The starting design is a 75-residue minibinder that lays two helices across a surface of helices, strands and loops on its target, the putative ribonuclease P 14 subunit from Ixodidae. Every structure and binding outcome here comes from computation, with no experimental measurement behind it.

Target sequence: MANPKNNFHIVCRPQYVYMDASLNFEEPQEDIDASIFKFVIVQALKKLFGEVGASVTVDVLRFRESDLRAYLRVRSSNLVRLWSSLTLASSYNGKPCFFRIYKVKLLLQPF

Starting design: KMSPEELEKRRRKRYGKMIKILEKMQEADERIEAIAKEKGLSISEIAKLHMEVAEPFFGELLELMLEEALDKAAQ

Folding the sequences together gives this model.
């Protein structure tokens, strides 16, 4: 869907894509740092895609402990796996949770 | 077997389809979040709604992923 305000869309194939997401729990969670946050993401990938999912490299950037929010950097080839895994994630260690995705910098954006 | 250019053309077209499916899924998620805020839904209810609404979109994504795998195997 082209945005008519954009000039002719210059499509780039960046190696990396960025996703702004937060992890939300029913009960406040103490002591979730970037390592645990990443572990939850890896478990979501593994649950959906097995060891192929577990091997996806996800970089957690600018992690903010107050609302468990970060930028996730992933190779463009793995965006679909990451996005679908986060959307379908509904619990961690038996505790209900979900990821809220605020923004994704897709291949269609200018660099 | 297909040429590298033909494979790349198919891969690009397929990736575009996948991105459109993900965008529709995100739009649905945004509607769920708005309803959740209005009605005060619990995290468990929100997670269930995200999963249930996303499931058919994920089915479409899996079909495209299978097509990609089959293209690679045909090499």
């Amino acid at each position: 869907m082209a945005n008519p305000k954009n000039n002719f869309h210059i499509v780039c194939r960046p190696q990396y894509v960025y996703m702004d997401a937060s992890l939300n729990f029913e009960e406040p969670q103490e002591d979730i740092d970037a390592s645990i946050f990443k572990f939850v993401i890896v478990q979501a990938l593994k649950k959906l895609f097995g060891e192929v999912g577990a091997s996806v490299t996800v970089d957690v950037l600018r992690f903010r402990e107050s609302d468990l929010r970060a930028y996730l950097r992933v190779r463009s080839s793995n965006l679909v796996r990451l996005w679908s895994s986060l959307t379908l994630a509904s619990s961690y260690n038996g505790k209900p949770c979900f990821f809220r995705i605020y923004k994704v910098k897709l291949l269609l954006q200018p660099f | 077997k297909m040429s590298p250019e033909e494979l790349e053309k198919r891969r690009r077209k397929r990736y575009g389809k996948m991105i459109k499916i993900l965008e529709k899924m995100q739009e649905a998620d945004e509607r769920i979040e708005a309803i959740a805020k209005e009605k005060g839904l619990s995290i468990s209810e929100i997670a269930k709604l995200h999963m249930e609404v996303a499931e058919p979109f994920f089915g479409e994504l899996l079909e495209l992923m299978l097509e990609e795998a089959l293209d690679k195997a045909a090499q």

On the binder's first helix, M18, L22 and M25 cover target V80, W83 and T87, while Q26 hydrogen-bonds to the backbone of target I101. On the second, I43, I46 and H50 gather around target F98, and F58 rests among target L48, F49, S84 and L88. Each mutant is compared with the current lead, initially this design.

Problem: Binder Y15 hydrogen-bonds to the backbone of target S76. What's the verdict on Y15F?

Solution: Unfavourable, with weaker predicted binding. F15 touches target P14, V17, S76 and L106, but the binder shifts and its Q26 loses the bond to target I101. The missing hydroxyl probably helps hold the helix in place.

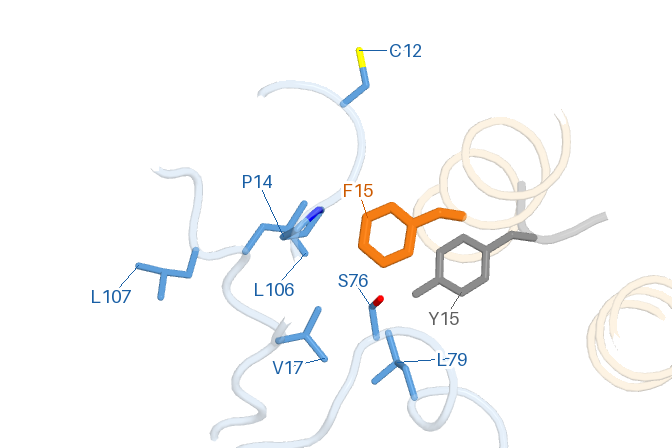
Y15F near target P14, V17, S76 and L106, with the old side chain gray, the new one orange and target residues blue. Only one of the repeated predictions is pictured each time, with dashes for its possible hydrogen bonds; the text counts only contacts that most of the models share.

Problem: Binder I46 leans against target F98. Is I46T a gain or a loss for binding?

Solution: Seemingly a large loss, as the prediction finds no reliable placement for the binder. Threonine is smaller and more polar, and likely covers the aromatic ring poorly.

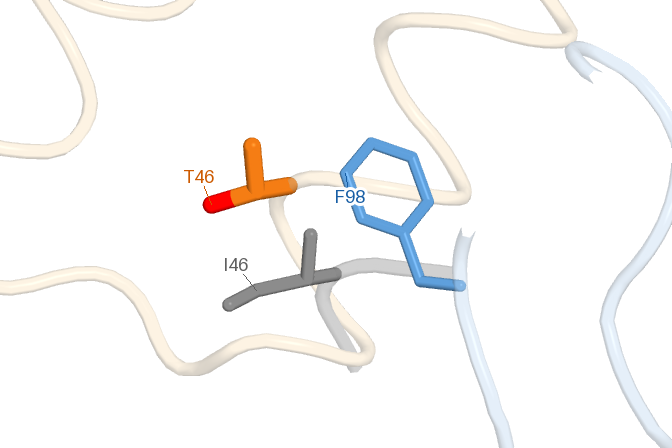
I46T beside target F98.

Problem: Binder H50 also touches target F98. True or false: H50E changes binding very little.

Solution: False; predicted binding deteriorates sharply, and no convincing complex forms. A carboxylate may be unwelcome beside the ring and nearby backbone carbonyls.

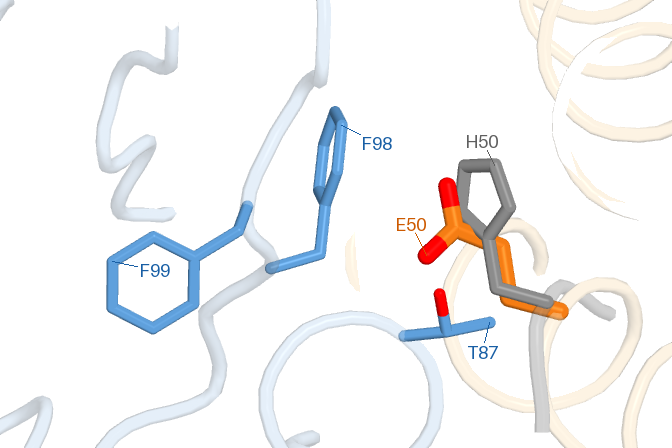
H50E laid onto the current lead's pose, with target T87, F98 and F99.

Problem: Binder A47 sits against target S90. Is binding impaired by A47Q?

Solution: Yes, severely in the model, which cannot settle on how the binder docks. Glutamine is probably too large for this close approach.

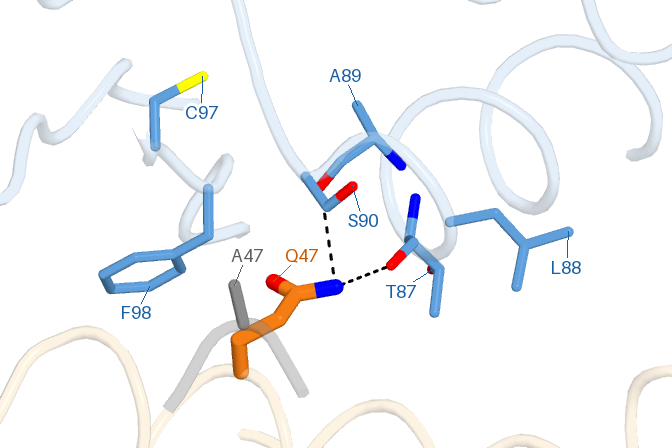
A47Q among target T87, L88, S90 and F98.

Problem: Binder I43 nestles among target N24, F25, E26, C97 and F98, and its backbone hydrogen-bonds to that E26. What's the verdict on I43Y?

Solution: Strongly unfavourable for predicted binding, leaving the binder's position uncertain. The site may lack room for a rigid aromatic ring.

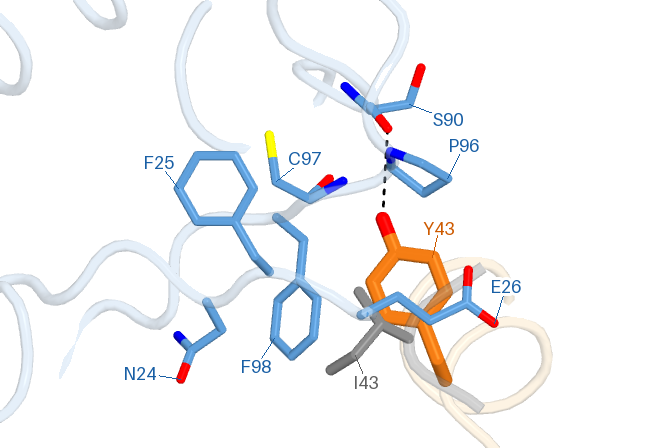
I43Y among target N24, F25, E26, C97 and F98.

Problem: Binder E23, on the first helix, only grazes target L106. Would you call E23M a gain or a loss?

Solution: A gain in predicted binding, so this mutant becomes the current lead. M23 merely brushes target W83, while binder Y15 adds packing against target S76 and binder I43 leaves target N24. These contacts hardly explain the gain, though removing a charge beside hydrophobic residues may help.

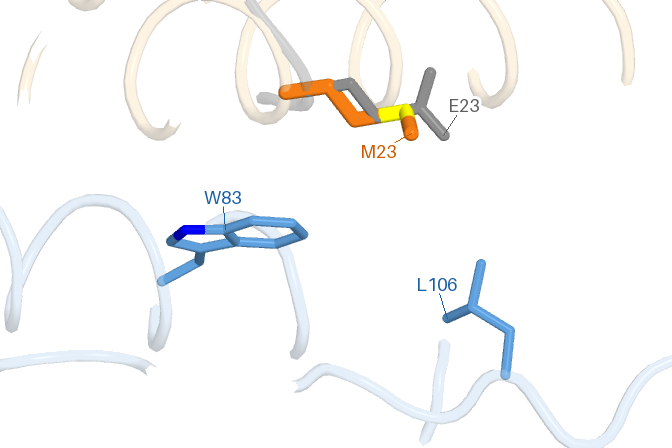
E23M near target W83 and L106.

Problem: Binder L22 lies against target V80 and W83. True or false: L22A makes little difference to the current lead.

Solution: False; modelled binding falls steeply, with no dependable docking arrangement. Alanine likely leaves a gap over this hydrophobic patch.

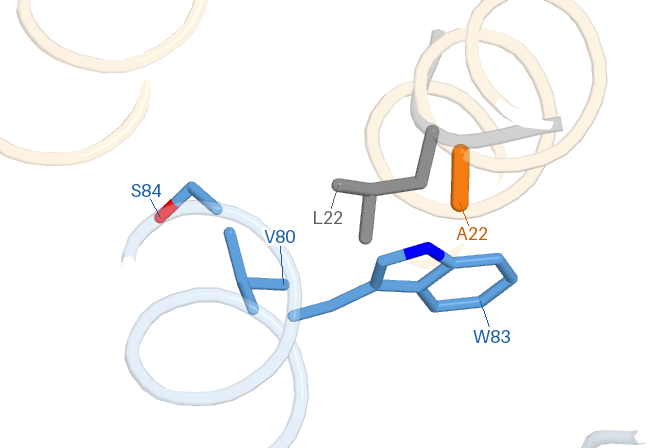
L22A laid onto the current lead's pose, with target V80, W83 and S84.

Problem: With E23M in place, binder Y15 both touches target S76 and bonds to its backbone. Is binding impaired by Y15F in this setting?

Solution: Yes, it is again predicted to weaken. F15 contacts target S76 and L106 but cannot make the hydrogen bond. A loss in both backgrounds suggests that the hydroxyl matters.

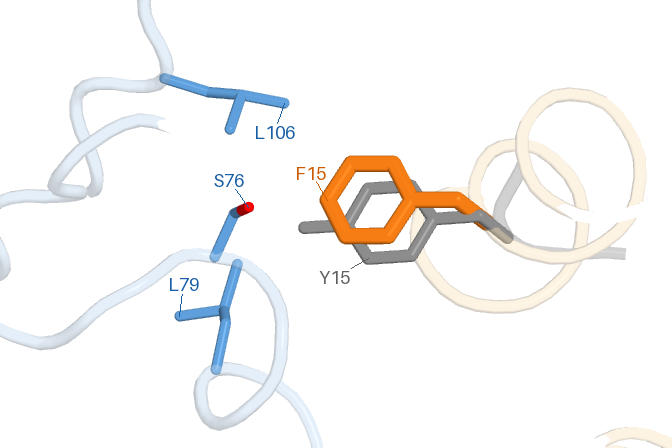
Y15F near target S76, L79 and L106.

Problem: Binder I43 now contacts target F25, E26, P96, C97 and F98, and keeps its backbone hydrogen bond. What's the verdict on I43M?

Solution: Unfavourable: computed binding weakens. M43 touches only target E26 and F98, the backbone bond disappears, and binder S44 parts from target P96. Taken with the tyrosine result, this suggests that isoleucine's compact, branched shape matters beyond its hydrophobicity.

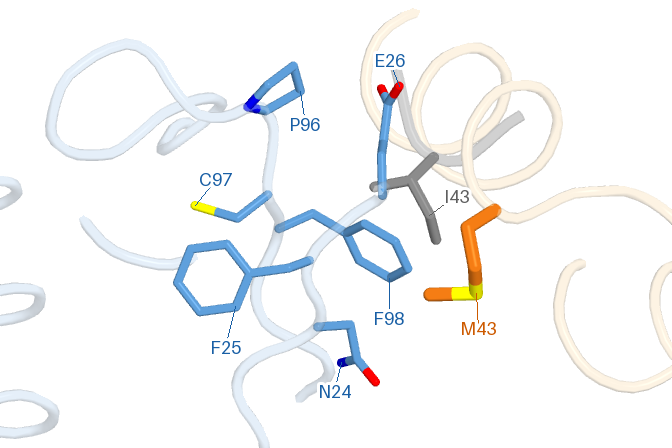
I43M among target F25, E26, P96, C97 and F98.

Problem: Binder I46 offers target F98 a nonpolar surface. Is I46E a gain or a loss, in your view?

Solution: Seemingly a heavy loss in predicted binding. E46 still touches target F98 and forms a salt bridge with target R100, but binder Y15 and I43 lose their hydrogen bonds. As with threonine, a polar group appears to be a poor substitute here, even with a charged partner.

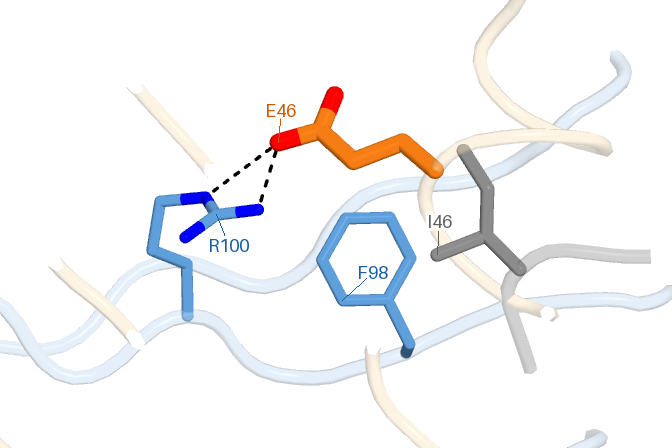
I46E with target F98 and R100.

Problem: Binder L22 covers target V80 and W83. True or false: L22R leaves binding much the same.

Solution: False; binding is predicted to deteriorate badly, and no trustworthy complex emerges. Burying a long, charged side chain is probably costly on a patch that leucine fits.

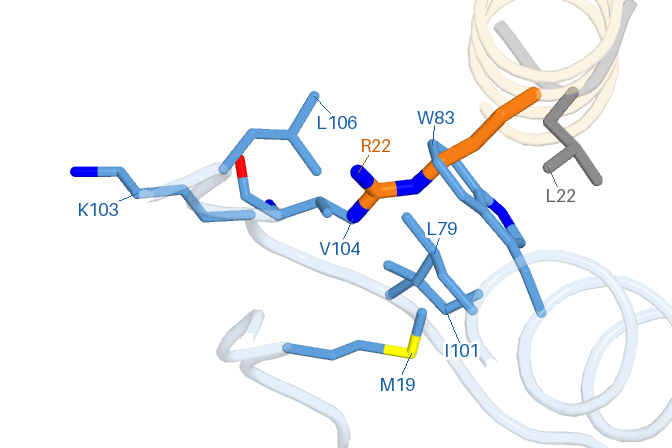
L22R laid onto the current lead's pose, with target L79, W83, I101 and L106.

Problem: Binder Y15 reaches the backbone of target S76 with its hydroxyl. Is binding impaired by Y15W?

Solution: Yes, greatly, according to the model. W15 lies against target R13, P14, V17, S76 and L79 without the hydrogen bond. The binder moves, and its L22, M25 and Q26 each lose an interaction. The larger ring apparently cannot reproduce tyrosine's anchoring.

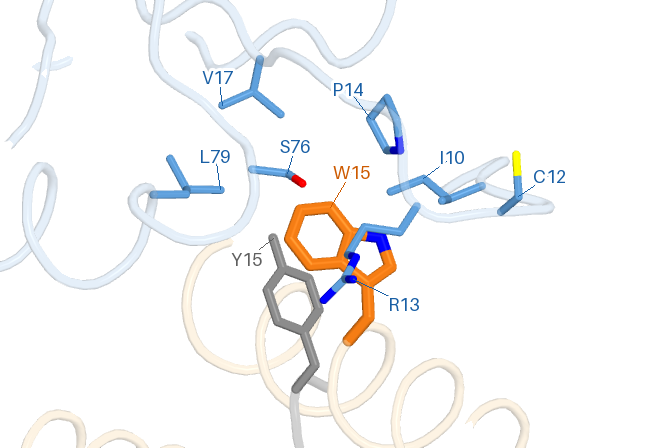
Y15W among target R13, P14, V17, S76 and L79.

Problem: Binder M65, late in the second helix, touches target F49 and V80. What's the verdict on M65V?

Solution: Very unfavourable, with much weaker binding expected. V65 makes no lasting target contact, the binder shifts, and its Y15 loses the bond to target S76. Valine is probably too short to reach, and it also suits helices less well.

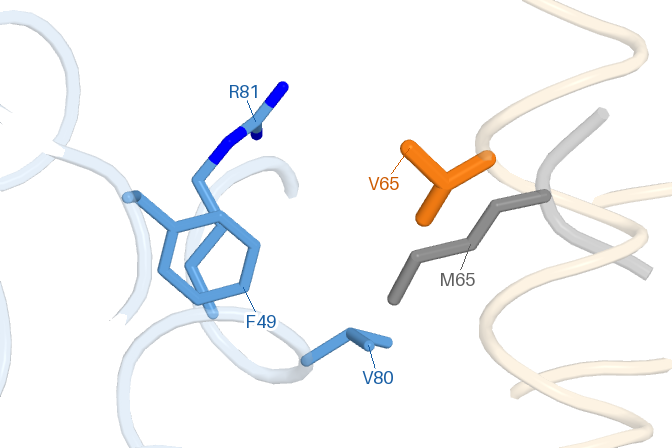
M65V near target F49, V80 and R81.

Problem: Binder M25 rests on target T87. Would M25D be a gain or a loss?

Solution: A large predicted loss, with no clear seat for the binder. Aspartate likely gives up methionine's reach while putting a charge into a sheltered spot.

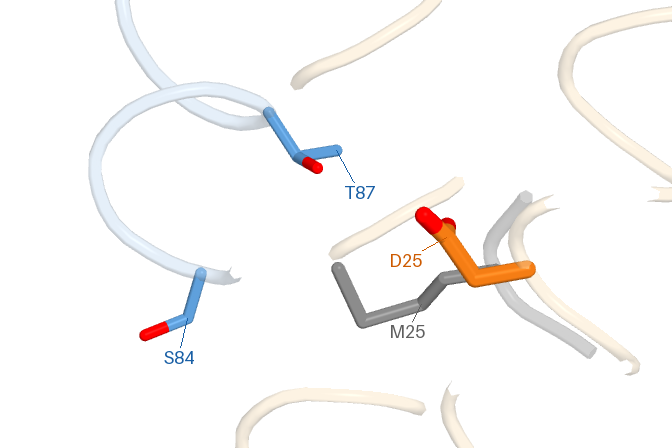
M25D laid onto the current lead's pose, with target S84 and T87.

Problem: Binder H50 lies alongside target F98. True or false: H50K changes binding very little.

Solution: False; predicted binding improves, and H50K joins E23M in the current lead. K50 keeps the contact with target F98, and binder I43 regains target N24. Lysine's long hydrocarbon stem can cover the ring, and its positive tip probably suits these surroundings better than glutamate's negative one.

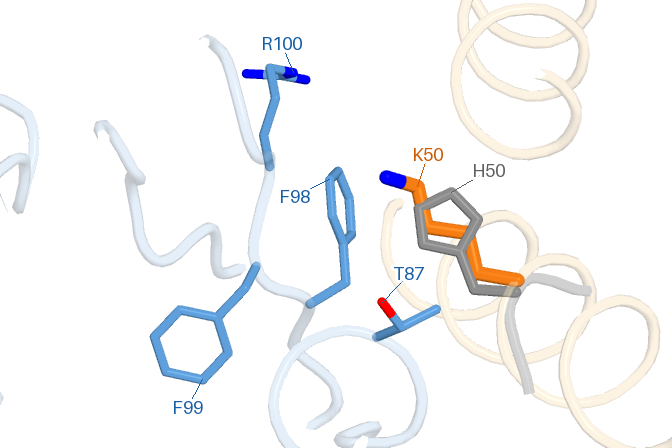
H50K with target T87, F98, F99 and R100.

Problem: Binder E33, on the first helix, touches target R100 and forms a salt bridge with it. Is binding impaired by E33M?

Solution: Not at all; predicted binding is enhanced, and the mutation is kept. M33 lies against target F98 and R100, and binder K50 gains a hydrogen bond to the backbone of target F99. The added packing and that bond plausibly outweigh the lost salt bridge.

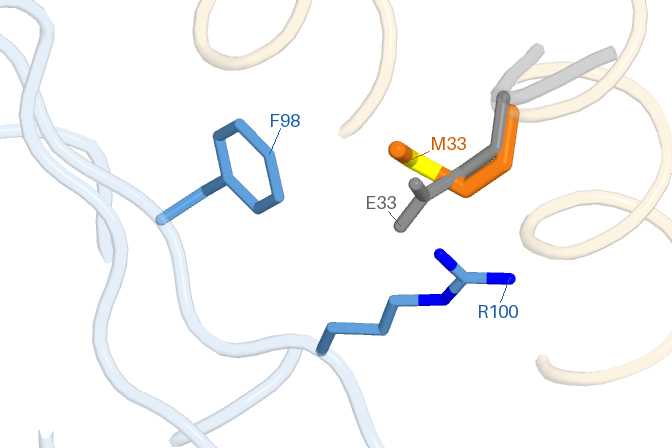
E33M beside target F98 and R100.

The best design carries E23M, H50K and E33M. Its interface is modelled with confidence, and it is predicted to bind far better than the starting design.

Final sequence: KMSPEELEKRRRKRYGKMIKILMKMQEADERIMAIAKEKGLSISEIAKLKMEVAEPFFGELLELMLEEALDKAAQ

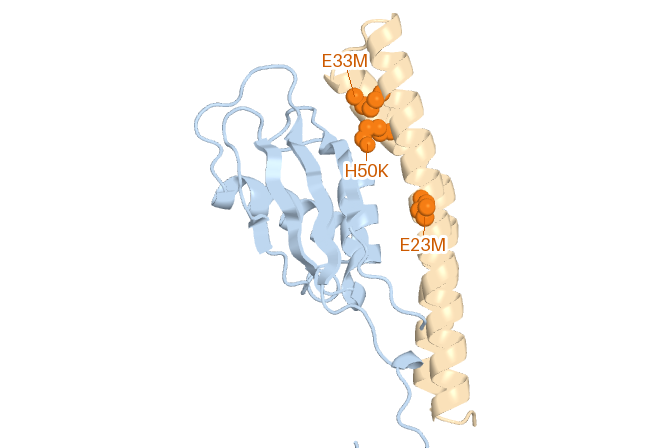
The whole final complex, with the target pale blue, the binder pale orange and the E23M, E33M and H50K side chains as orange spheres.

The predictions favour a binder that surrounds target F98 with nonpolar surface: isoleucines at binder positions 43 and 46, methionine at 33, and a lysine at 50 that also reaches the backbone of target F99. Nearby, binder position 47 does better small. Over the target's helical surface, they favour the hydrophobic reach of binder L22, M25 and M65, with methionine preferred to glutamate at 23 and tyrosine at 15 to bond to the backbone of target S76. Binder M18, Q26, F58 and L61 also line the interface, though no mutant tests them.

The changes to avoid in the binder, by these predictions, are shortening the side chains at 22, 25 or 65, placing charge at 22, putting acids at 25, 46 or 50, and adding bulk at 43 or 47. Even similar-looking replacements, such as phenylalanine at 15, methionine at 43 and threonine at 46, are expected to weaken binding.